Our target was a SAM-dependent methyltransferase from Eubacteriales: MKKKKGKTPKYFENHKFEHFLGIESTEIVYNNRYNDDYFRYEPTSYSGLICAFDALDNVLTKYDRMVDFGCGKGRVLFYVNQRFQCEVCGIEVDEELYETALDNRAYYNTQFRDTSDHIEILLGKAEEYEVHPEDTVFYFFNPFEINIFEQVIAHIMDSVKEHPRRVFVMMYYPKKEYLDHMKHKDFKLYTIAKLPTYEMDWDEKVVIFEYGAPPAKC

Our starting design was a 68-residue minibinder with three helices: KKLTWSEQLKMFMKILQMPDNGGDKESVIEAIEALIKEAEDQLKNGDYNDSMDVLIKVLKEMLEEIKK

Structure prediction before any mutation:
């Protein structure tokens, strides 16, 4: 039985960061599951976001483009856009979550006019997403069953073969099936970043795989 | 010495995660005040960033709330 992390009260709740971003994404939406192959909405925790993107601090720049498969209300998109000032793209299959993500983007864009036009949000199935030649970071928080994940990874590989570039596949709270799939691909393990709660739940981690050697020149 | 925007954002996130383990508000207040000063100094020196304006606004609101 996994042990829940002890809850120490904080002076401020996550809503202060949401207020900074101009978004509302903290509420978990129960009973909102698209189908058996897509899991219900649960946003990436802020601890998870910090853990994931601290691991790429020295490699991600404003010239990267991050894709969040199953973006929900958009939390990851706005965090990453703010932190790295890079383009982001979210794909969401649930129309109500998609519409909420659009509302959040509208509020975000009124707050941050200098960065406002780098956030794309798409309504659709992850396996139908056409990987863009500029996409370099692919984020997953257990959004769907393995058969969909395999199709998405195949599309990423096709894109990288056609347009050679370095890419990262990031998996927060990774399913074993996802990890096993990545081990049988040409991707290499880049790092494993453990959340503070890892001692209570060994799935509280971010596993990052890399493909494409860094460019030999500048 | 000078914090990048990414470092300022990470400090903000750290402040939001600081525990209330007995009501010691002084360290949280000092952290908020330090980050406000860092962002204000950078704006004053011509390192303008819309995100810093928003950050300062939110940090000042938080400072008033915690001091009540």
């Amino acid at each position: 039985m996994k042990k829940k992390k002890g809850k120490t009260p904080k002076y401020f709740e996550n809503h202060k960061f949401e207020h900074f971003l101009g978004i509302e994404s903290t509420e978990i939406v129960y009973n909102n599951r698209y189908n058996d192959d897509y899991f219900r909405y649960e946003p990436t925790s802020y601890s998870g976001l910090i853990c994931a993107f601290d691991a790429l601090d020295n490699v991600l720049t404003k010239y990267d483009r991050m894709v969040d498969f199953g973006c929900g209300k958009g939390r990851v998109l706005f965090y990453v856009n703010q932190r790295f000032q890079c383009e982001v793209c979210g794909i969401e299959v649930d129309e109500e979550l998609y519409e909420t993500a659009l509302d959040n983007r509208a509020y975000y864009n009124t707050q941050f006019r200098d960065t406002s036009d780098h956030i794309e949000i798409l309504l659709g199935k992850a396996e139908e997403y056409e990987v863009h030649p500029e996409d370099t970071v692919f984020y997953f928080f257990n959004p769907f069953e393995i058969n969909i994940f395999e199709q998405v990874i195949a599309h990423i590989m096709d894109s990288v073969k056609e347009h050679p570039r370095r890419v990262f596949v990031m998996m927060y709270y990774p399913k074993k099936e996802y990890l096993d799939h990545m081990k049988h691909k040409d991707f290499k393990l880049y790092t494993i970043a453990k959340l503070p709660t890892y001692e209570m739940d060994w799935d509280e981690k971010v596993v990052i795989f890399e493909y494409g050697a860094p460019p030999a020149k500048c | 010495k000078k914090l990048t925007w990414s470092e300022q954002l990470k400090m903000f996130m750290k402040i939001l995660q600081m525990p209330d383990n007995g009501g010691d508000k002084e360290s949280v207040i000092e952290a908020i005040e330090a980050l406000i000063k860092e962002a204000e100094d950078q704006l004053k020196n011509g390192d303008y960033n819309d995100s810093m304006d928003v950050l300062i606004k939110v940090l000042k609101e938080m400072l008033e709330e915690i001091k009540k």

The site centred on a helical stretch of the target rich in aromatic residues: Tyr11, Phe12, Phe17, His19 and Phe20. Nearby lay the target's nonpolar Ile50 and Phe112, along with charged residues such as Lys16, Asp54, Asp57 and Arg83. The binder met this surface mainly through its first and third helices.

All structures and binding effects here were computed, with no experimental measurements. A script chose the changes, and each mutant was built on and compared with the best design so far, which we'll call the baseline.

## Mutant 1: Trp5 and Asp24

The binder's Trp5 was changed to Tyr and Asp24 to Arg, and predicted affinity fell sharply. Trp5 had rested against target Phe20 and hydrogen-bonded to the backbone of target Gln82, while Asp24 had made a backbone hydrogen bond to target Tyr11. The mutant could not be placed reliably, so neither change could be singled out.

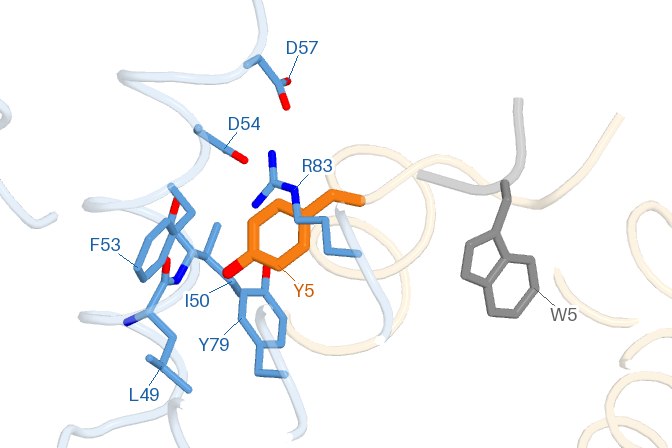
Trp5 to Tyr, overlaid on the earlier pose near target Ile50, Asp54 and Arg83, with the old side chain gray, the new one orange and target residues blue. The close-ups each come from a single predicted structure, whose polar contacts are dashed; the discussion ignores those that don't recur across predictions.

## Mutant 2: Asp20

Changing Asp20 to Leu left predicted affinity about the same. Leucine kept the backbone hydrogen bond to target Pro9 and still touched target Tyr11, though neighbouring contacts slipped away. Apparently the acidic side chain mattered little in this pose. The change was not kept.

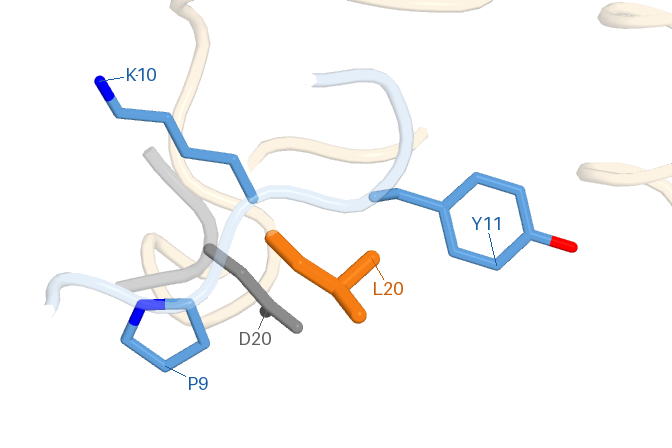
Asp20 to Leu beside target Pro9, Lys10 and Tyr11.

## Mutant 3: Leu9 and Lys10

With Leu9 to Gln and Lys10 to Trp, the design was predicted to bind more weakly. Position 9 lost touch with target Phe20, Gln82 and Arg83. Trp10 reached target Ile50 and hydrogen-bonded to Asp54, but gave up the salt bridge to Asp57. Either a polar group among aromatics or the missing charge could have been responsible.

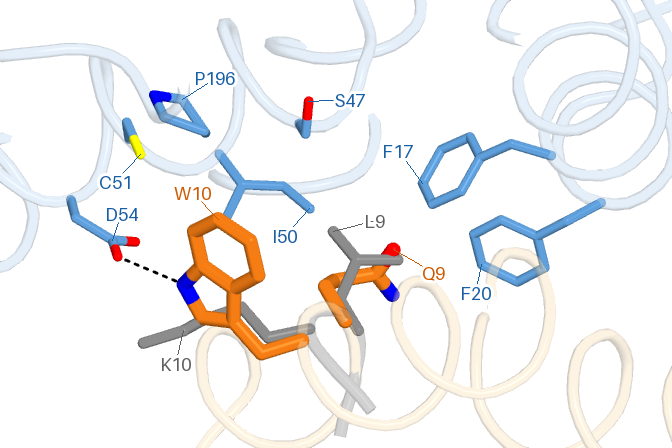
Leu9 to Gln and Lys10 to Trp near target Phe17, Ile50 and Asp54, with the old binder overlaid on the new pose.

## Mutant 4: Phe12 and Asp50

Next, the binder's Phe12 went to Gln and Asp50 to His, and the mutant ranked far worse. That ring had nestled against target Phe17 and Phe20, while Asp50 had sat near the like-charged target Asp114. No dependable structure of the complex emerged. Lost aromatic packing was a plausible cause, though this pair could not establish it.

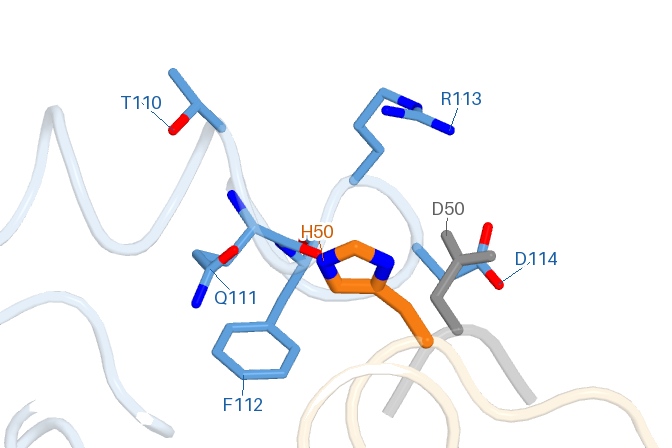
Asp50 to His, overlaid on the earlier pose beside target Phe112, Arg113 and Asp114.

## Mutant 5: Gln17 and Ser51

Predicted affinity was much lower after changing Gln17 to Trp and Ser51 to Met. Trp17 made fuller contact than glutamine had, reaching target Glu13, Ser47 and Ile50. However, Met51 lost serine's hydrogen bond to target Gln82, and binder Asp20 lost its backbone bond to target Pro9. The added bulk may have shifted the binder.

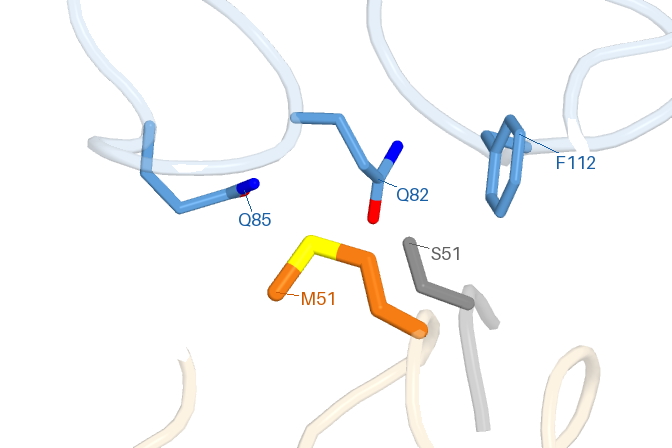
Ser51 to Met among target Gln82, Gln85 and Phe112.

## Mutant 6: Asp20 and Ser51

The pair Asp20 to Ile and Ser51 to Tyr ranked worse. Ile20 preserved the aspartate's contacts, while Tyr51 hydrogen-bonded to target Gln85 instead of Gln82. Binder Asp24 lost its bond to target Tyr11, but new contacts formed elsewhere, leaving no clear explanation.

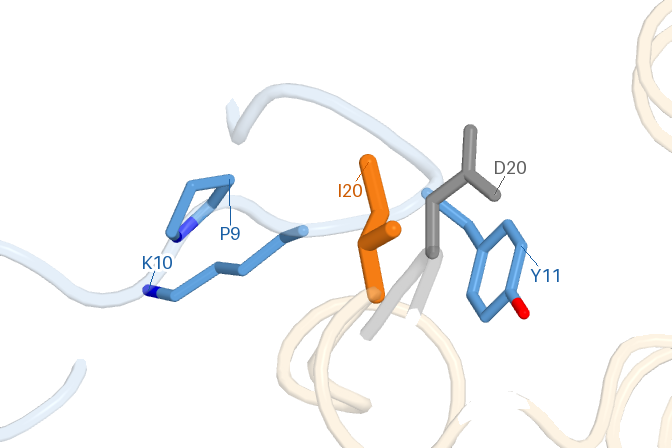
Asp20 to Ile beside target Pro9, Lys10 and Tyr11.

## Mutant 7: Glu65

When Glu65 was changed to Pro, predicted affinity fell. The salt bridge to target Lys16 disappeared, and proline found no lasting partner. Proline also lacks the backbone NH that helices use for hydrogen bonding, so it may have frayed the third helix.

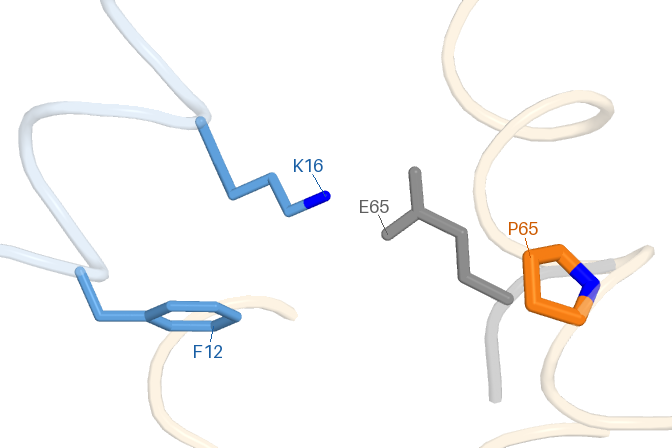
Glu65 to Pro near target Phe12 and Lys16.

## Mutant 8: Pro19

When Pro19 was changed to Val, predicted affinity rose. Proline had touched Thr8 in a target loop, whereas valine lay against target Phe12. Binder Met13 and Leu16 reached target Glu13, and Asp20 traded its bond with target Pro9 for one to the backbone of Tyr11. Removing proline may have let the first helix settle against the aromatic patch. This became the baseline.

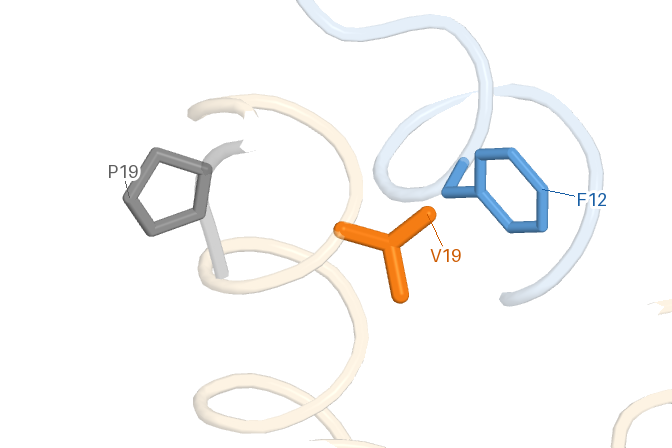
Pro19 to Val beside target Phe12, with the old binder overlaid on the new pose.

## Mutant 9: Gly22

The loop change Gly22 to Lys made little difference to predicted affinity. Glycine had only grazed target Lys7, and lysine formed no persistent contact, as suits a position outside the interface. The baseline kept glycine.

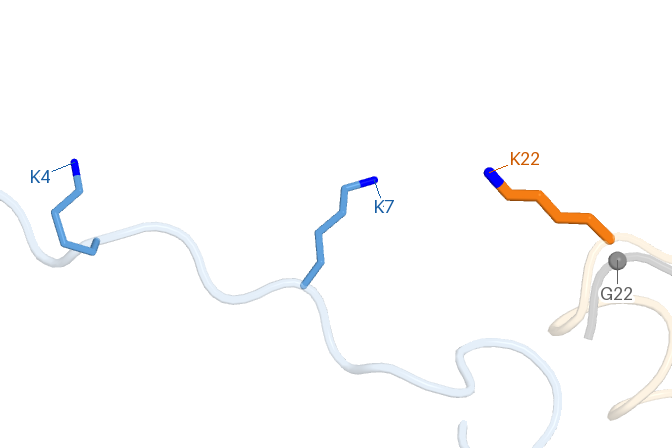
Gly22 to Lys near target Lys4 and Lys7.

## Mutant 10: Glu61

The mutant carrying Glu61 to His was predicted to bind more weakly. Glutamate had hydrogen-bonded to target His19, whereas histidine merely brushed target Lys16. That lost bond probably accounted for the drop.

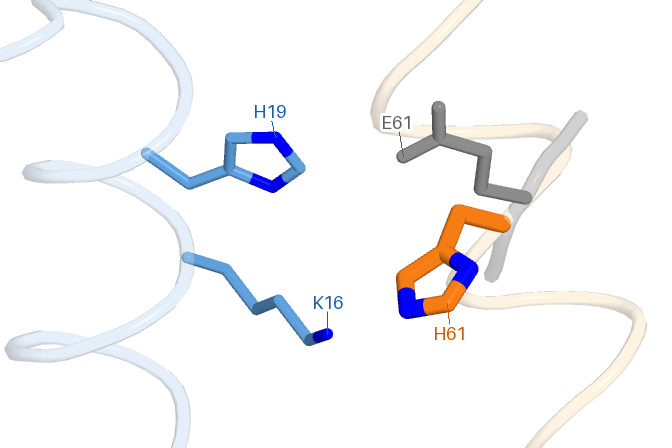
Glu61 to His near target Lys16 and His19.

## Mutant 11: Asp50

Asp50 to Asn ranked about level with the baseline and was not kept. In this baseline, Asp50 formed a salt bridge with target Arg113, which asparagine only skimmed. That charge pair, on a target loop, seemed to contribute little.

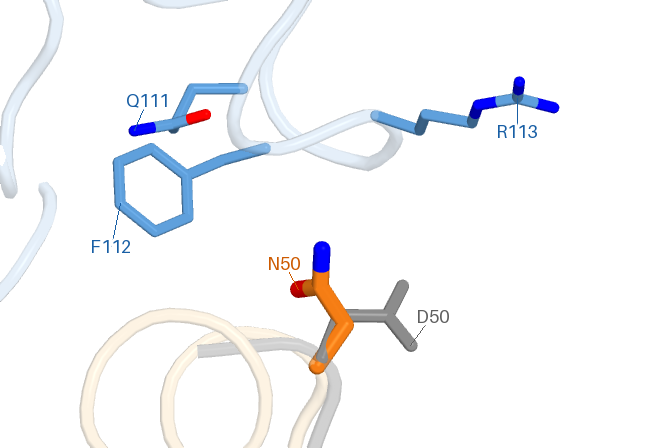
Asp50 to Asn beside target Gln111, Phe112 and Arg113.

## Mutant 12: Lys10 and Ser51

Changing the binder's Lys10 to Glu and Ser51 to Leu sent predicted affinity far lower. Lysine had formed salt bridges with target Asp54 and Asp57; glutamate instead put a negative charge beside Asp54. Leu51 touched target Gln82 without serine's hydrogen bond. Repulsion and crowding could both have contributed.

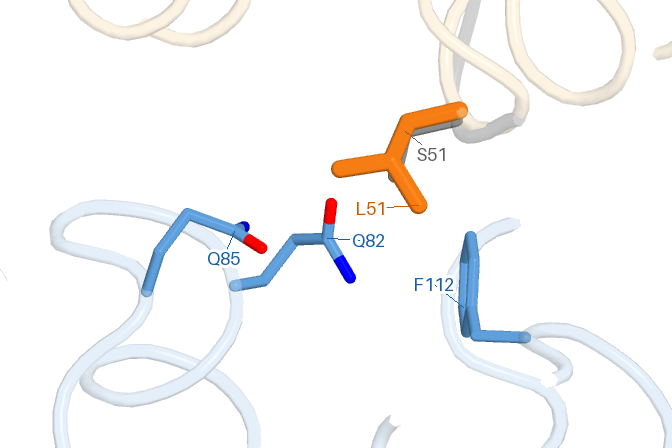
Ser51 to Leu among target Gln82, Gln85 and Phe112.

## Mutant 13: Phe12

On its own, binder Phe12 to Val ranked far worse. Valine still touched target Phe17 but no longer reached Phe20, and binder Leu9 lost contact with target Phe17. A small branched side chain apparently could not replace a ring spanning both aromatics.

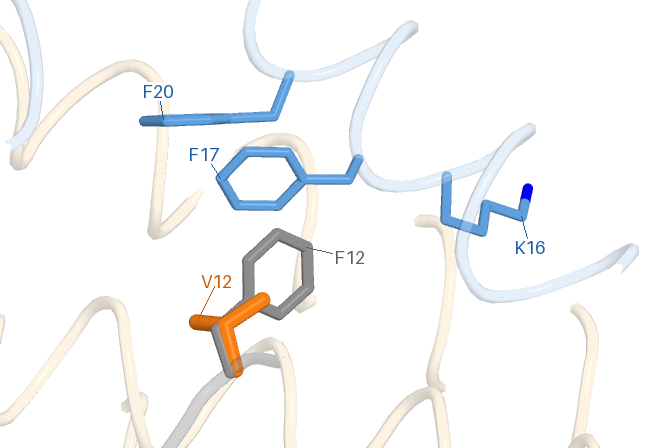
Binder Phe12 to Val near target Lys16, Phe17 and Phe20.

## Mutant 14: Ser51 and Met62

With Ser51 to Gly and Met62 to Ile, the design was predicted to bind more tightly. Locally, contacts thinned: Gly51 lost the hydrogen bond to target Gln82, and Ile62 kept target Lys16 but left Phe12. Elsewhere, binder Trp5 gained target Arg83, and Ser6 hydrogen-bonded to target Asp57 as binder Lys10 let go of it.

The binder may have reseated itself, but neither change could claim the credit alone. Both joined Val19 in the baseline.

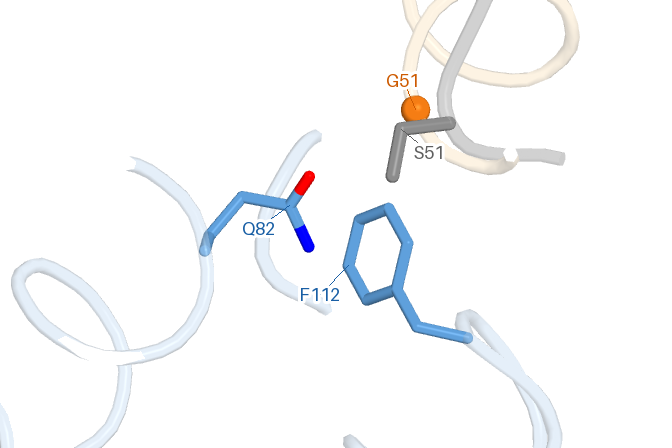
Ser51 to Gly beside target Gln82 and Phe112.

## Mutant 15: Phe12

Predicted affinity fell steeply when the binder's Phe12 was changed to Ala. Where the ring had met target Phe17 and Phe20, alanine held no stable contact, and binder Leu55 also parted from Phe20. The methyl group probably left a cavity in the interface.

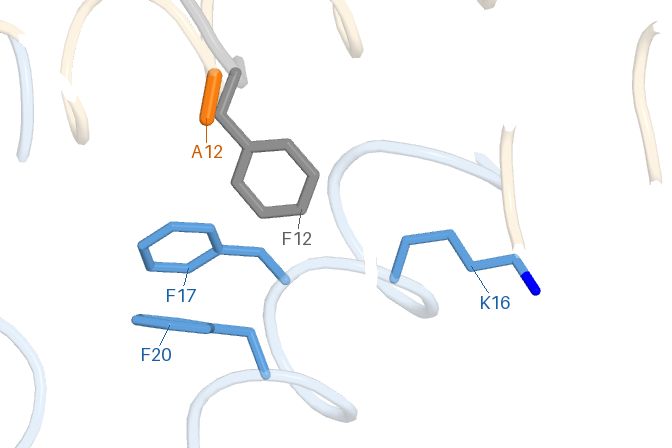
Binder Phe12 to Ala near target Lys16, Phe17 and Phe20.

## Mutant 16: Leu16 and Lys44

Together, Leu16 to Ala and Lys44 to Ala gave lower predicted affinity. Leucine had fitted among target Phe12, Glu13, Lys16 and Phe17, of which alanine reached only Phe12. Position 44 had no lasting target contact either way, so lost leucine packing was the likelier cause.

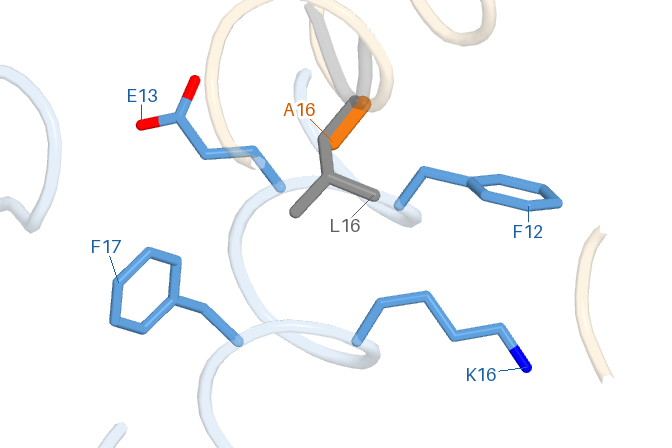
Leu16 to Ala among target Phe12, Glu13, Lys16 and Phe17.

## Mutant 17: Leu16 and Val54

Combining Leu16 to Ala with Val54 to Lys gave a design predicted to bind far more weakly. Ala16 again touched only target Phe12. Lys54 stayed against target Phe20 and Phe112, adding hydrogen bonds to Gln111 and the backbone of His19 and Phe20, but binder Leu55 lost its contact with Phe20. The steeper fall than in the previous mutant suggested that burying a charge here cost more than those bonds repaid.

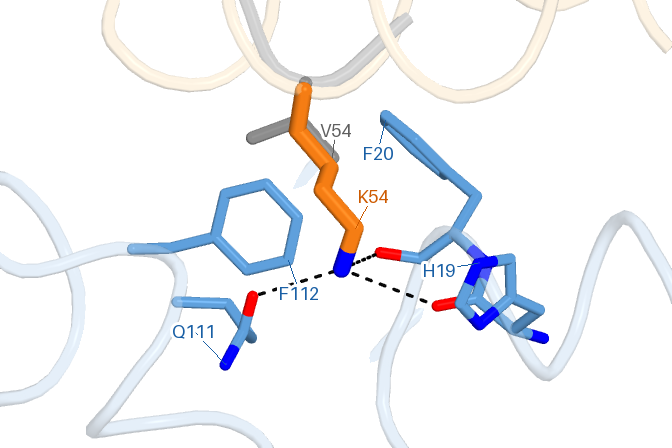
Val54 to Lys among target His19, Phe20, Gln111 and Phe112.

## What the predictions favoured

The best design was mutant 14, which ranked better than the start and carried Pro19 to Val, Ser51 to Gly and Met62 to Ile: KKLTWSEQLKMFMKILQMVDNGGDKESVIEAIEALIKEAEDQLKNGDYNDGMDVLIKVLKEILEEIKK

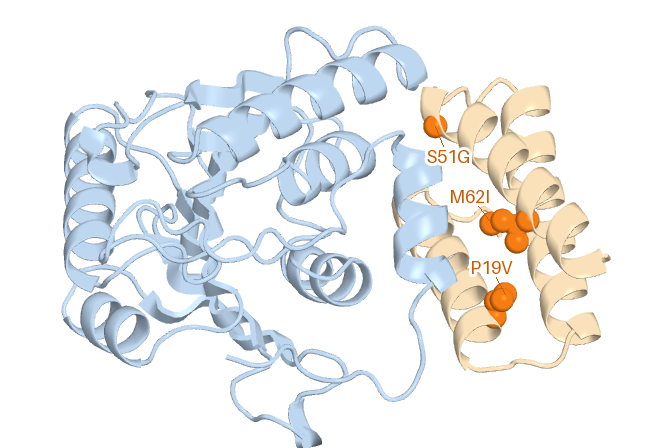
The final complex, with the target pale blue, the binder pale orange and side chains that differ from the start as orange spheres.

Above all, the predictions favoured a nonpolar face against the target's Phe12, Phe17 and Phe20. On the binder, that meant a large ring at position 12, valine over proline at 19, and probably a full-sized leucine at 16 and an uncharged residue at 54. Binder Trp5, Leu9, Met13, Leu55 and Val58 completed this face, though none was changed in isolation.

Around it, they favoured complementary polar groups: binder Glu61 facing target His19, Glu65 facing target Lys16, and probably Lys10 near target Asp54. Position 51 seemed to prefer a small residue, although it was only ever changed alongside another. Positions 20, 22 and 50 each tolerated a substitution.

The changes to avoid, by these predictions, were shrinking the central nonpolar side chains, putting polar or charged groups among them, facing the target's aspartates with another acid, and placing proline in a contacting helix.